# Side-chain chemistry at a nanobody interface with a LexA DNA-binding domain

The site considered here mixes hydrocarbon with charge: leucine, isoleucine and methionine side chains lie among arginines and glutamates, on helices and adjoining loops. A binder must cover the nonpolar surface while accommodating its charged neighbors. The target is a LexA repressor DNA-binding domain-containing protein from Streptomyces, possibly one domain of it, and the binder is a 125-residue nanobody (VHH).

Target sequence: MNEVPTERQVQILRAIRSWIAEHGEGPSLRQIGDLVGLSSTASVAYQLARMEELGMISRSARRWHSVRLGG

Starting nanobody: QVQLVESGGGSVQAGGSLRLSCAASGNTSRVFQMGWFRQGPGKEREGVASILRLIDSTYYTDSVKGRFTISQDNAKNTIYLQMNSLKPEDTAMYFCAGARGIIFGVLSPEDIDYWGRGTQVTVSS

Here is the predicted structure of the unmutated complex.
């Protein structure tokens, strides 16, 4: 019924949060893969698609690609 | 359906402290971000603090940094706002808010799927 976020998906969230805090912008698929140990960008894209299905992210709104600090 | 219920508002003199609570109930499994907004008289509702619940990441608007602390107790589906060193400018109706999507920052009203009814905070000089 309802799918819970996986440990891999939580790791991806932490990587994105840390990258944004350090660089002021969202990481690329390859950068995410390097941070969480996924060897292909296809594997990262699959995980991001699953996270989008859960409602965690929206790639069409580009929120995680283009960070707005302070709201 | 998600319901958000705030508590802990009240009146306090400048320099004082208050602690707000917001209990979430209903289908909360997809409420990944929660936070606090405030609205002063004649002003627009503004984001104050937010917490990304899955990774316990917190964000604050500049005017409250160092004075306010957002936290959570996931076992109780509750978030808190510890408000220290209160100023008359903090006087507002404070709203709990929940979002299904994740925002790496302070929330805007457009991000919000669920609103509480609000609790009044009044800071007298």
């Amino acid at each position: 019924m309802n799918e819970v976020p996986t440990e891999r998906q939580v790791q991806i969230l932490r990587a994105i949060r840390s990258w944004i805090a350090e660089h002021g912008e969202g990481p690329s698929l390859r950068q995410i893969g390097d941070l969480v140990g996924l060897s292909s960008t296809a594997s990262v894209a699959y995980q991001l698609a699953r996270m989008e299905e859960l409602g965690m992210i929206s790639r069409s709104a580009r929120r995680w690609h283009s960070v707005r600090l302070g709201g | 359906q998600v319901q958000l219920v705030e508590s802990g508002g009240g009146s306090v003199q400048a320099g004082g402290s208050l602690r707000l609570s917001c209990a979430a109930s209903g289908n909360t499994s997809r409420v990944f971000q929660m936070g606090w907004f405030r609205q002063g008289p004649g002003k627009e509702r503004e984001g104050v603090a937010s917490i990304l619940r899955l990774i316990d990441s917190t964000y604050y608007t500049d005017s409250v940094k160092g004075r306010f602390t957002i936290s959570q107790d996931n076992a109780k589906n509750t978030i808190y706002l510890q408000m220290n060193s209160l100023k008359p400018e903090d006087t507002a109706m404070y709203f709990c808010a929940g979002a299904r999507g994740i925002i790496f920052g302070v929330l805007s009203p457009e991000d919000i799927d669920y609103w509480g009814r609000g609790t009044q905070v009044t800071v007298s000089s």

All structures and outcomes below are computed predictions, and none rests on measurement. Numbering is sequential along each chain and follows no antibody scheme. Mutations always refer to the nanobody, whose binding loops are CDR1, CDR2 and CDR3. Each variant is built on and compared with the working design, the best so far, initially the starting nanobody.

## Variant 1

The mutations p.Gly101Leu/p.Ile102Tyr alter CDR3. Gly101 grazes target Gly55 and Met56, while Ile102 rests against target Leu13 and Met56 and forms a backbone-to-backbone hydrogen bond with the latter. Applied to this binder, the pair is predicted to be highly detrimental to binding and is dropped. No reliable pose emerges; two larger side chains may crowd the close backbone approach.

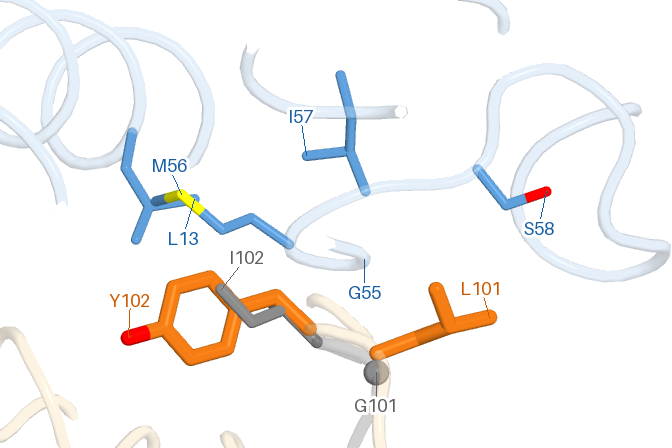
Close-up of p.Gly101Leu/p.Ile102Tyr with target Leu13, Gly55 and Met56, showing old side chains in gray, new ones in orange and target residues in blue. Each close-up shows one of several predicted models, with close polar atoms joined by dashes; the text goes by what most predictions agree on, which may be fewer bonds.

## Variant 2

In p.Phe32Ile/p.Ser57Lys/p.Phe104Met, every loop changes. Phe32 (CDR1) covers target Pro5, Gly55 and Met56, Ser57 (CDR2) hydrogen-bonds to target Arg17, and Phe104 (CDR3) lies against target Ile16, Arg17 and Ile20. With these mutations, predicted binding weakens sharply, and the starting design stays. The complex cannot be modelled confidently. Losing two aromatic rings and placing lysine near an arginine are both plausible costs.

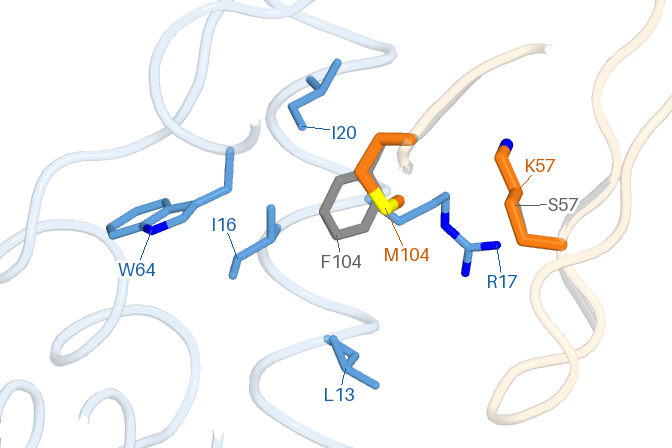
The mutations p.Ser57Lys/p.Phe104Met, laid onto the earlier design's pose, with target Ile16, Arg17 and Ile20.

## Variant 3

Next is p.Arg30Leu/p.Ile103Ser/p.Gly105Glu. Arg30 (CDR1) leans on target Leu54, whereas the two CDR3 residues make no lasting target contact. For this variant, predicted association is favored over the starting design, and it becomes the working design. Leu30 only brushes target Glu3 and Leu54, and Ser103 and Glu105 remain unengaged, so the contacts do not explain the gain.

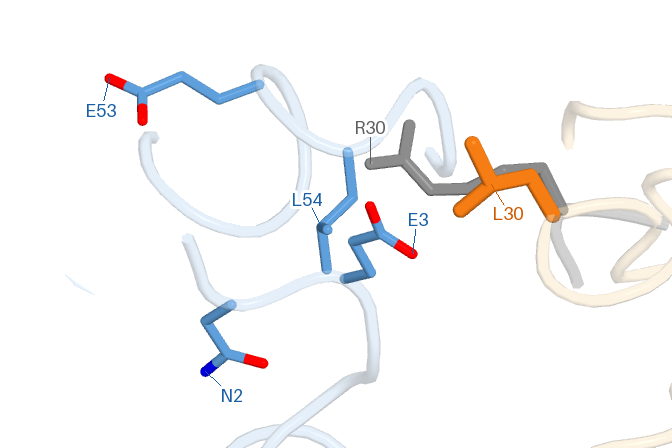
The mutation p.Arg30Leu with target Glu3, Glu53 and Leu54.

## Variant 4

The pair p.Leu30Trp/p.Arg100Leu replaces two marginal contacts: Leu30 with target Glu3 and Leu54, and Arg100 (CDR3) with target Leu54, Gly55 and Met56. These mutations are predicted to be very harmful to binding and are discarded. The pose is unresolved. The bulky indole may not fit, or position 100 may need a polar side chain.

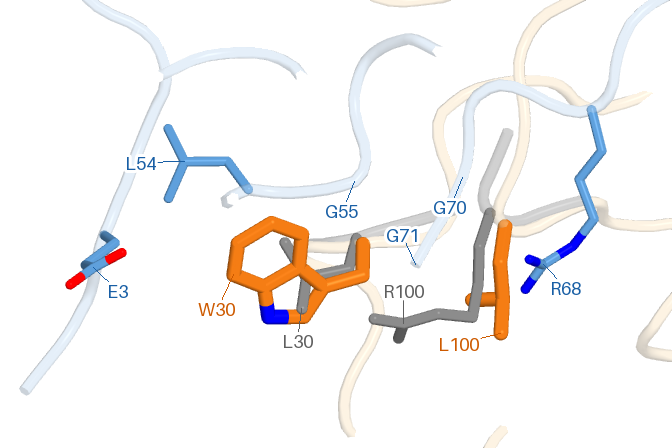
The mutations p.Leu30Trp/p.Arg100Leu with target Glu3, Leu54 and Gly55.

## Variant 5

The set p.Phe32Leu/p.Leu54Phe/p.Ile55Pro reshapes CDR1 and CDR2. Phe32 contacts target Pro5 and Met56, the nanobody's Leu54 meets target Pro5 and Leu13, and Ile55 spans target Leu13, Arg14 and Arg17. With this set, computed binding weakens greatly, leaving the working design unchanged. No dependable complex results. Proline removes a backbone NH and may distort CDR2, although the other mutations could matter as much.

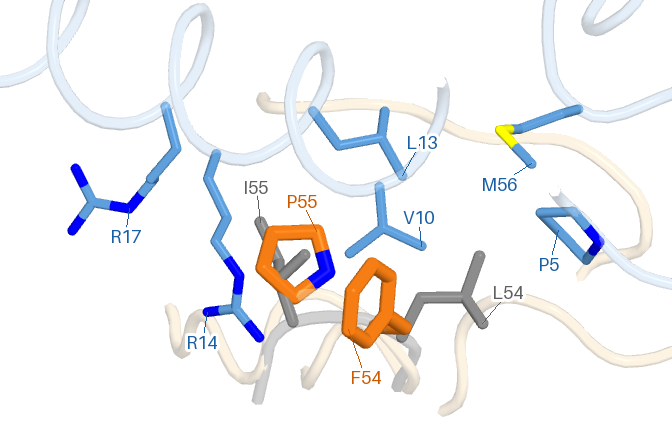
The mutations p.Leu54Phe/p.Ile55Pro, superposed on the earlier design's pose, with target Pro5, Leu13, Arg14 and Arg17.

## Variant 6

Both mutations in p.Gly101Ser/p.Asp113Asn fall in CDR3, where Gly101 skims target Gly55 and Met56 and Asp113 has no persistent target partner. Predicted association is on par with the working design, which is retained. Ser101 keeps the same faint contacts and Asn113 adds none, suggesting that position 101 has room for a small side chain.

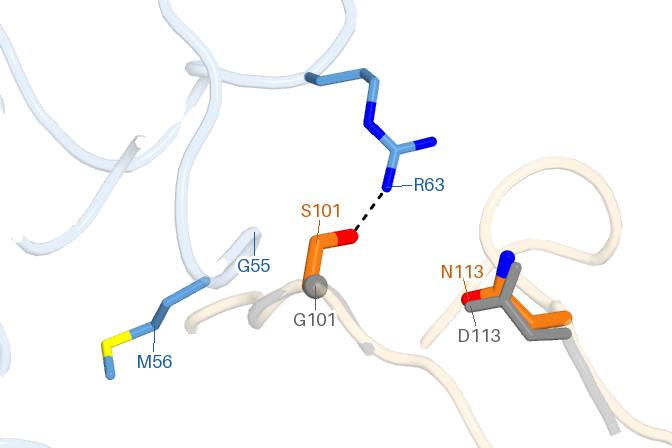
The mutations p.Gly101Ser/p.Asp113Asn with target Gly55, Met56 and Arg63.

## Variant 7

In p.Leu30Met/p.Phe32Trp/p.Ile55Leu, the outgoing residues touch target Glu3 and Leu54 (Leu30, lightly), Pro5 and Met56 (Phe32), and Leu13, Arg14 and Arg17 (Ile55). The combination is predicted to be detrimental to binding and is not kept.

Met30 settles against target Leu54, Trp32 extends to target Leu54 and Gly55 and hydrogen-bonds to the former's backbone, and Leu55 keeps its predecessor's partners. However, the pose shifts: nanobody Leu54 leaves target Leu13, and Ile102 loses its backbone bond to target Met56. These losses probably outweigh the local gains.

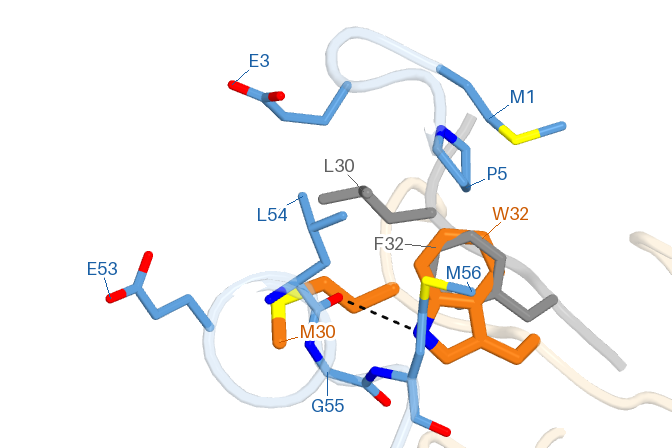
The mutations p.Leu30Met/p.Phe32Trp with target Pro5, Leu54, Gly55 and Met56.

## Variant 8

The set p.Leu52Ile/p.Ser103Val/p.Ser108Arg changes one CDR2 and two CDR3 residues, none in regular contact with the target. With these mutations, predicted binding improves, and the variant becomes the working design.

Ile52 remains unengaged, but Val103, Arg108 and the existing Glu105 now lie against target Arg63. The added packing may offset the proximity of two positive arginines, though no single mutation can be credited.

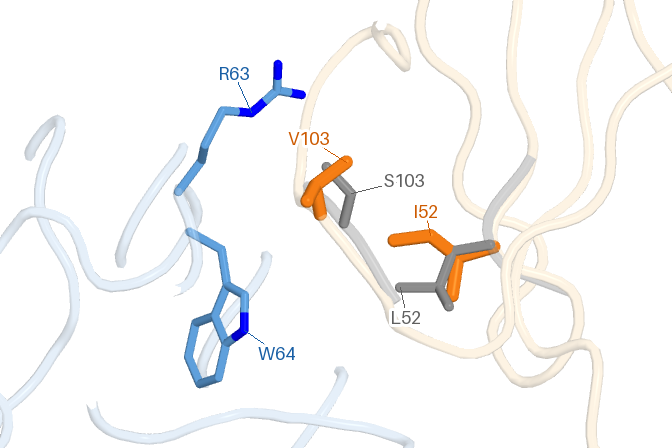
The mutations p.Leu52Ile/p.Ser103Val with target Arg63 and Trp64.

## Variant 9

The pair p.Leu54Tyr/p.Ile55Met acts on CDR2, where Leu54 contacts target Pro5, Leu13 and Met56, and Ile55 contacts target Leu13, Arg14 and Arg17. Predicted association is disfavored relative to the working design, which stands.

Met55 preserves all its partners, but Tyr54 retains only target Pro5. Phe32 gains target Val4 and Arg100 hydrogen-bonds to the backbone of target Leu54, apparently without compensating. A flat ring may fit this nonpolar patch less well than leucine.

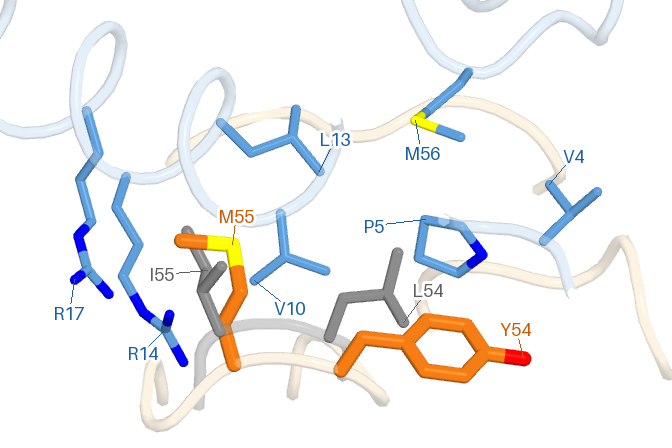
The mutations p.Leu54Tyr/p.Ile55Met with target Pro5, Leu13, Arg17 and Met56.

## Variant 10

In p.Leu54Ile/p.Ser57Ala/p.Phe104Tyr, nanobody Leu54 starts against target Pro5, Leu13 and Met56, Ser57 just reaches target Arg17, and Phe104 covers target Ile16, Arg17, Ile20 and Trp64. The set is predicted to be unfavorable for binding and is rejected.

Ile54 makes only glancing contacts, and Ala57 rests on target Arg17. Tyr104 loses target Trp64 but hydrogen-bonds to the backbone of target Leu13, while the Ile55 backbone bonds to target Arg14. Looser nonpolar packing may cost more than these bonds return.

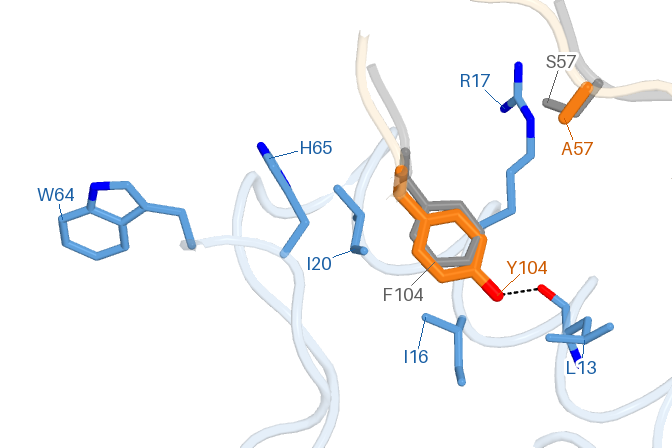
The mutations p.Ser57Ala/p.Phe104Tyr with target Leu13, Ile16, Arg17 and Ile20.

## Variant 11

The CDR3 set p.Ile102Ser/p.Phe104Tyr/p.Arg108Glu replaces the side chains facing target Leu13 and Met56 (Ile102), Ile16, Arg17, Ile20 and Trp64 (Phe104), and Arg63 (Arg108). With it, modelled binding weakens drastically, so it is set aside. The binding mode is uncertain. Glutamate should complement target Arg63, but serine gives up most of isoleucine's hydrophobic surface, possibly the greater effect.

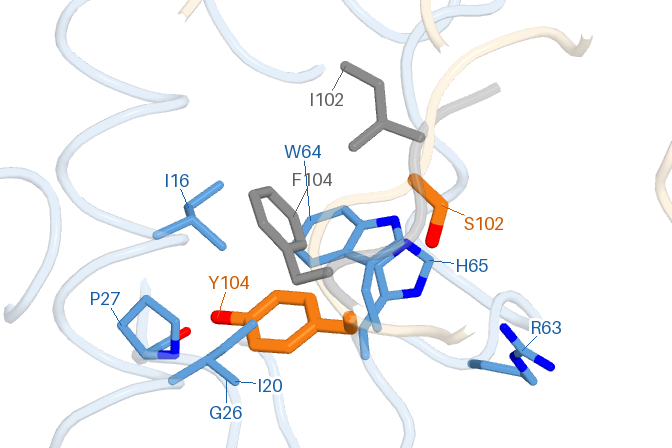
The mutations p.Ile102Ser/p.Phe104Tyr, placed on the earlier design's pose, with target Ile16, Ile20 and Trp64.

## Variant 12

The mutations p.Phe32Tyr/p.Ile55Leu/p.Val103Asp affect contacts with target Leu54 and Met56 (Phe32), Leu13, Arg14 and Arg17 (Ile55), and Arg63 (Val103). Predicted association is strongly disfavored, and the working design remains. No trustworthy pose is obtained. Leu55 keeps its contacts in variant 7, so the new hydroxyl or carboxylate may be poorly accommodated here.

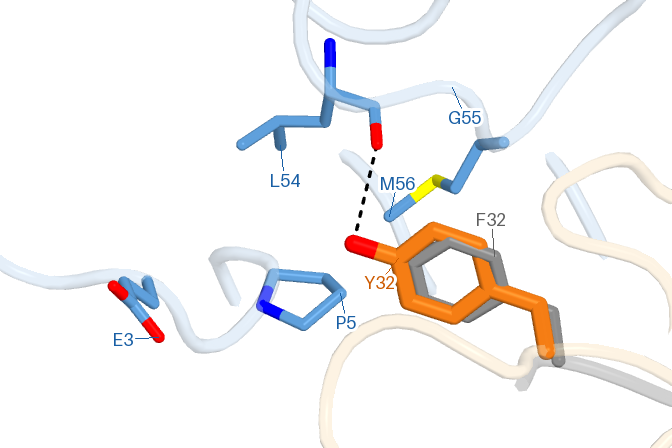
The mutation p.Phe32Tyr with target Pro5, Leu54 and Met56.

## Variant 13

The CDR3 set p.Leu107Trp/p.Arg108Gln/p.Asp111Tyr surrounds target Arg63, which Leu107 grazes, Arg108 lies against and Asp111 engages in a salt bridge. It is predicted to be severely detrimental to binding and is not adopted. The model gives no clear placement. Removing the bridging carboxylate and adding two large rings may disrupt the loop.

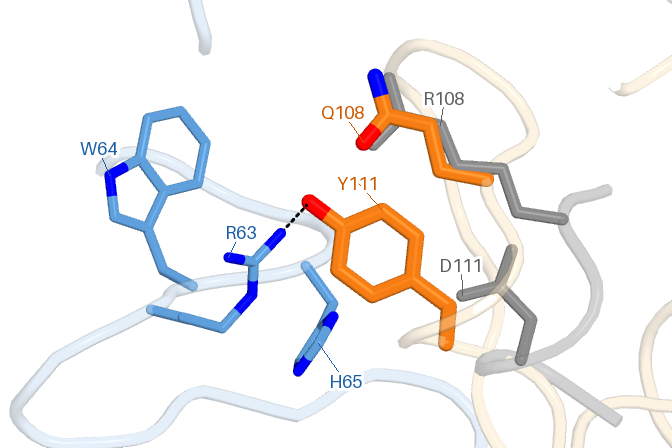
The mutations p.Arg108Gln/p.Asp111Tyr with target Arg63, Trp64 and His65.

## Variant 14

In p.Leu30Ser/p.Phe32Met/p.Phe104Met, Leu30 initially brushes target Leu54, Phe32 covers target Leu54 and Met56, and Phe104 meets target Ile16, Arg17, Ile20 and Trp64. With these mutations, predicted binding falls steeply, and none is carried forward. The pose is indeterminate. As in variant 2, both phenylalanines are lost, and flexible methionine may substitute poorly for a rigid ring.

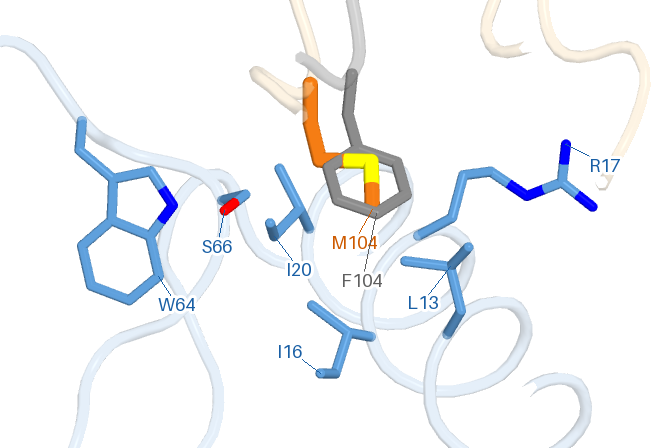
The mutation p.Phe104Met with target Ile16, Arg17, Ile20 and Trp64.

## Variant 15

The set p.Ser57Asp/p.Gly101Tyr/p.Ile102Leu changes light contacts with target Arg17 (Ser57) and Gly55 and Met56 (Gly101), along with the packing of Ile102 on target Leu13 and Met56. Computed association is heavily disfavored relative to the working design, which is kept. No credible complex forms in the model. As in variant 1, bulk at position 101 may obstruct the neighboring backbone bond, but Ile102 changes both times too.

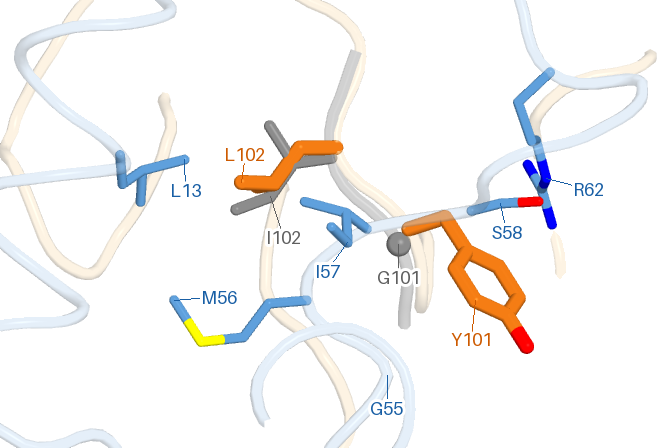
The mutations p.Gly101Tyr/p.Ile102Leu with target Leu13, Gly55 and Met56.

## Variant 16

Within CDR3, p.Ile102Phe/p.Phe104Met/p.Leu107Glu replaces Ile102 beside target Leu13 and Met56, Phe104 beside target Ile16, Arg17, Ile20 and Trp64, and Leu107 at the edge of target Arg63. The set is predicted to be highly damaging to binding and is dropped. No pose is well supported. Positions 102 and 104 stay hydrophobic, suggesting that shape also matters, although Glu107 could contribute.

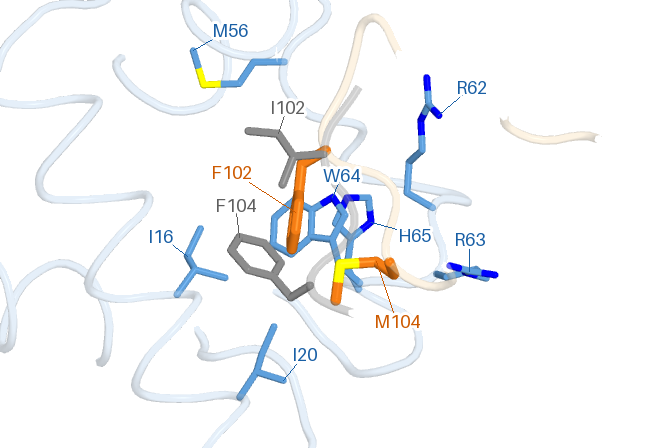
The mutations p.Ile102Phe/p.Phe104Met, overlaid on the earlier design's pose, with target Ile16, Ile20, Met56 and Trp64.

## Variant 17

The pair p.Leu30Arg/p.Arg100His restores the original residue at position 30 and alters CDR3. Leu30 skims target Leu54, and Arg100 skims target Gly55 and Met56. With this pair, predicted binding improves, and the variant becomes the working design.

Arg30 rests more fully on target Leu54, while His100 keeps the light contacts of its predecessor. Arginine's long stem may help, but its removal accompanies a gain in variant 3, so the cause remains uncertain.

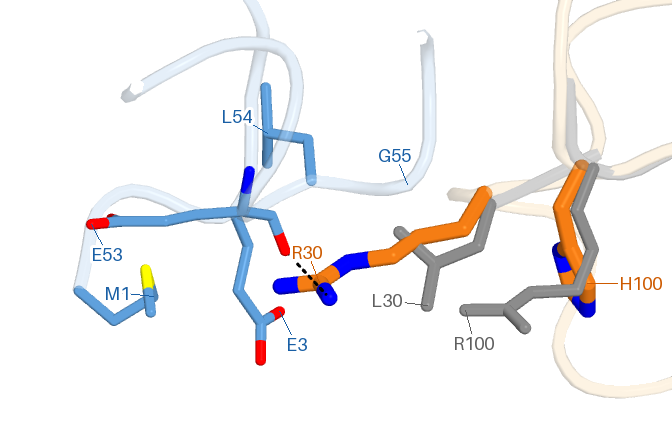
The mutations p.Leu30Arg/p.Arg100His with target Glu3, Leu54 and Gly55.

## The final design and what the target favors

Variant 17 is the best design overall, with a confidently modelled interface and far better predicted binding than the starting nanobody. Its net mutations are p.Leu52Ile/p.Arg100His/p.Ile103Val/p.Gly105Glu/p.Ser108Arg.

Final nanobody: QVQLVESGGGSVQAGGSLRLSCAASGNTSRVFQMGWFRQGPGKEREGVASIIRLIDSTYYTDSVKGRFTISQDNAKNTIYLQMNSLKPEDTAMYFCAGAHGIVFEVLRPEDIDYWGRGTQVTVSS

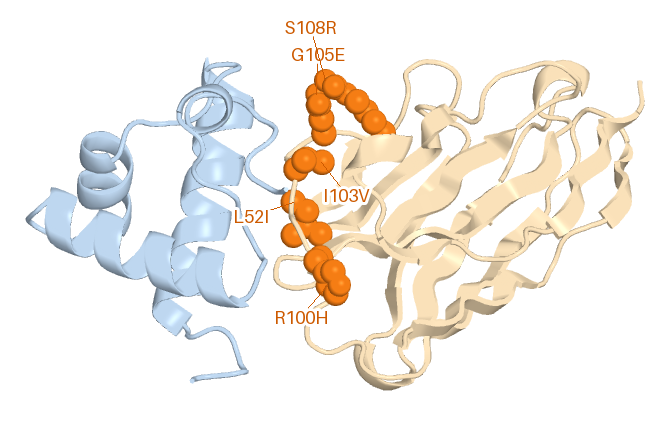
The whole final complex, with the target in pale blue, the nanobody in pale orange and side chains that differ from the start as orange spheres.

The main contact residues are those of the starting design. The gains come with peripheral changes, and the contacts with target Arg63 in variant 8 are not among the final model's principal ones. Because mutations always come in groups, preferences at individual positions are inferences.

The predictions favor a nonpolar core of particular shape. In CDR1, Phe32 covers target Pro5, Leu54, Gly55 and Met56. In CDR2, the branched aliphatic Leu54 and Ile55 together cover target Pro5, Leu13, Arg14 and Arg17. In CDR3, Ile102 fits against target Leu13 and Met56 while holding the backbone hydrogen bond, and Phe104 lays its ring against target Ile16, Arg17 and Ile20. At the rim, the models favor a small hydroxyl at nanobody position 57 for target Arg17, accept arginine at 30 against target Leu54, and tolerate glycine or serine at 101.

They disfavor replacing any of the five core residues, even with similar ones, placing bulk at position 101, and gaining local hydrogen bonds at the expense of core packing or the backbone bond to target Met56.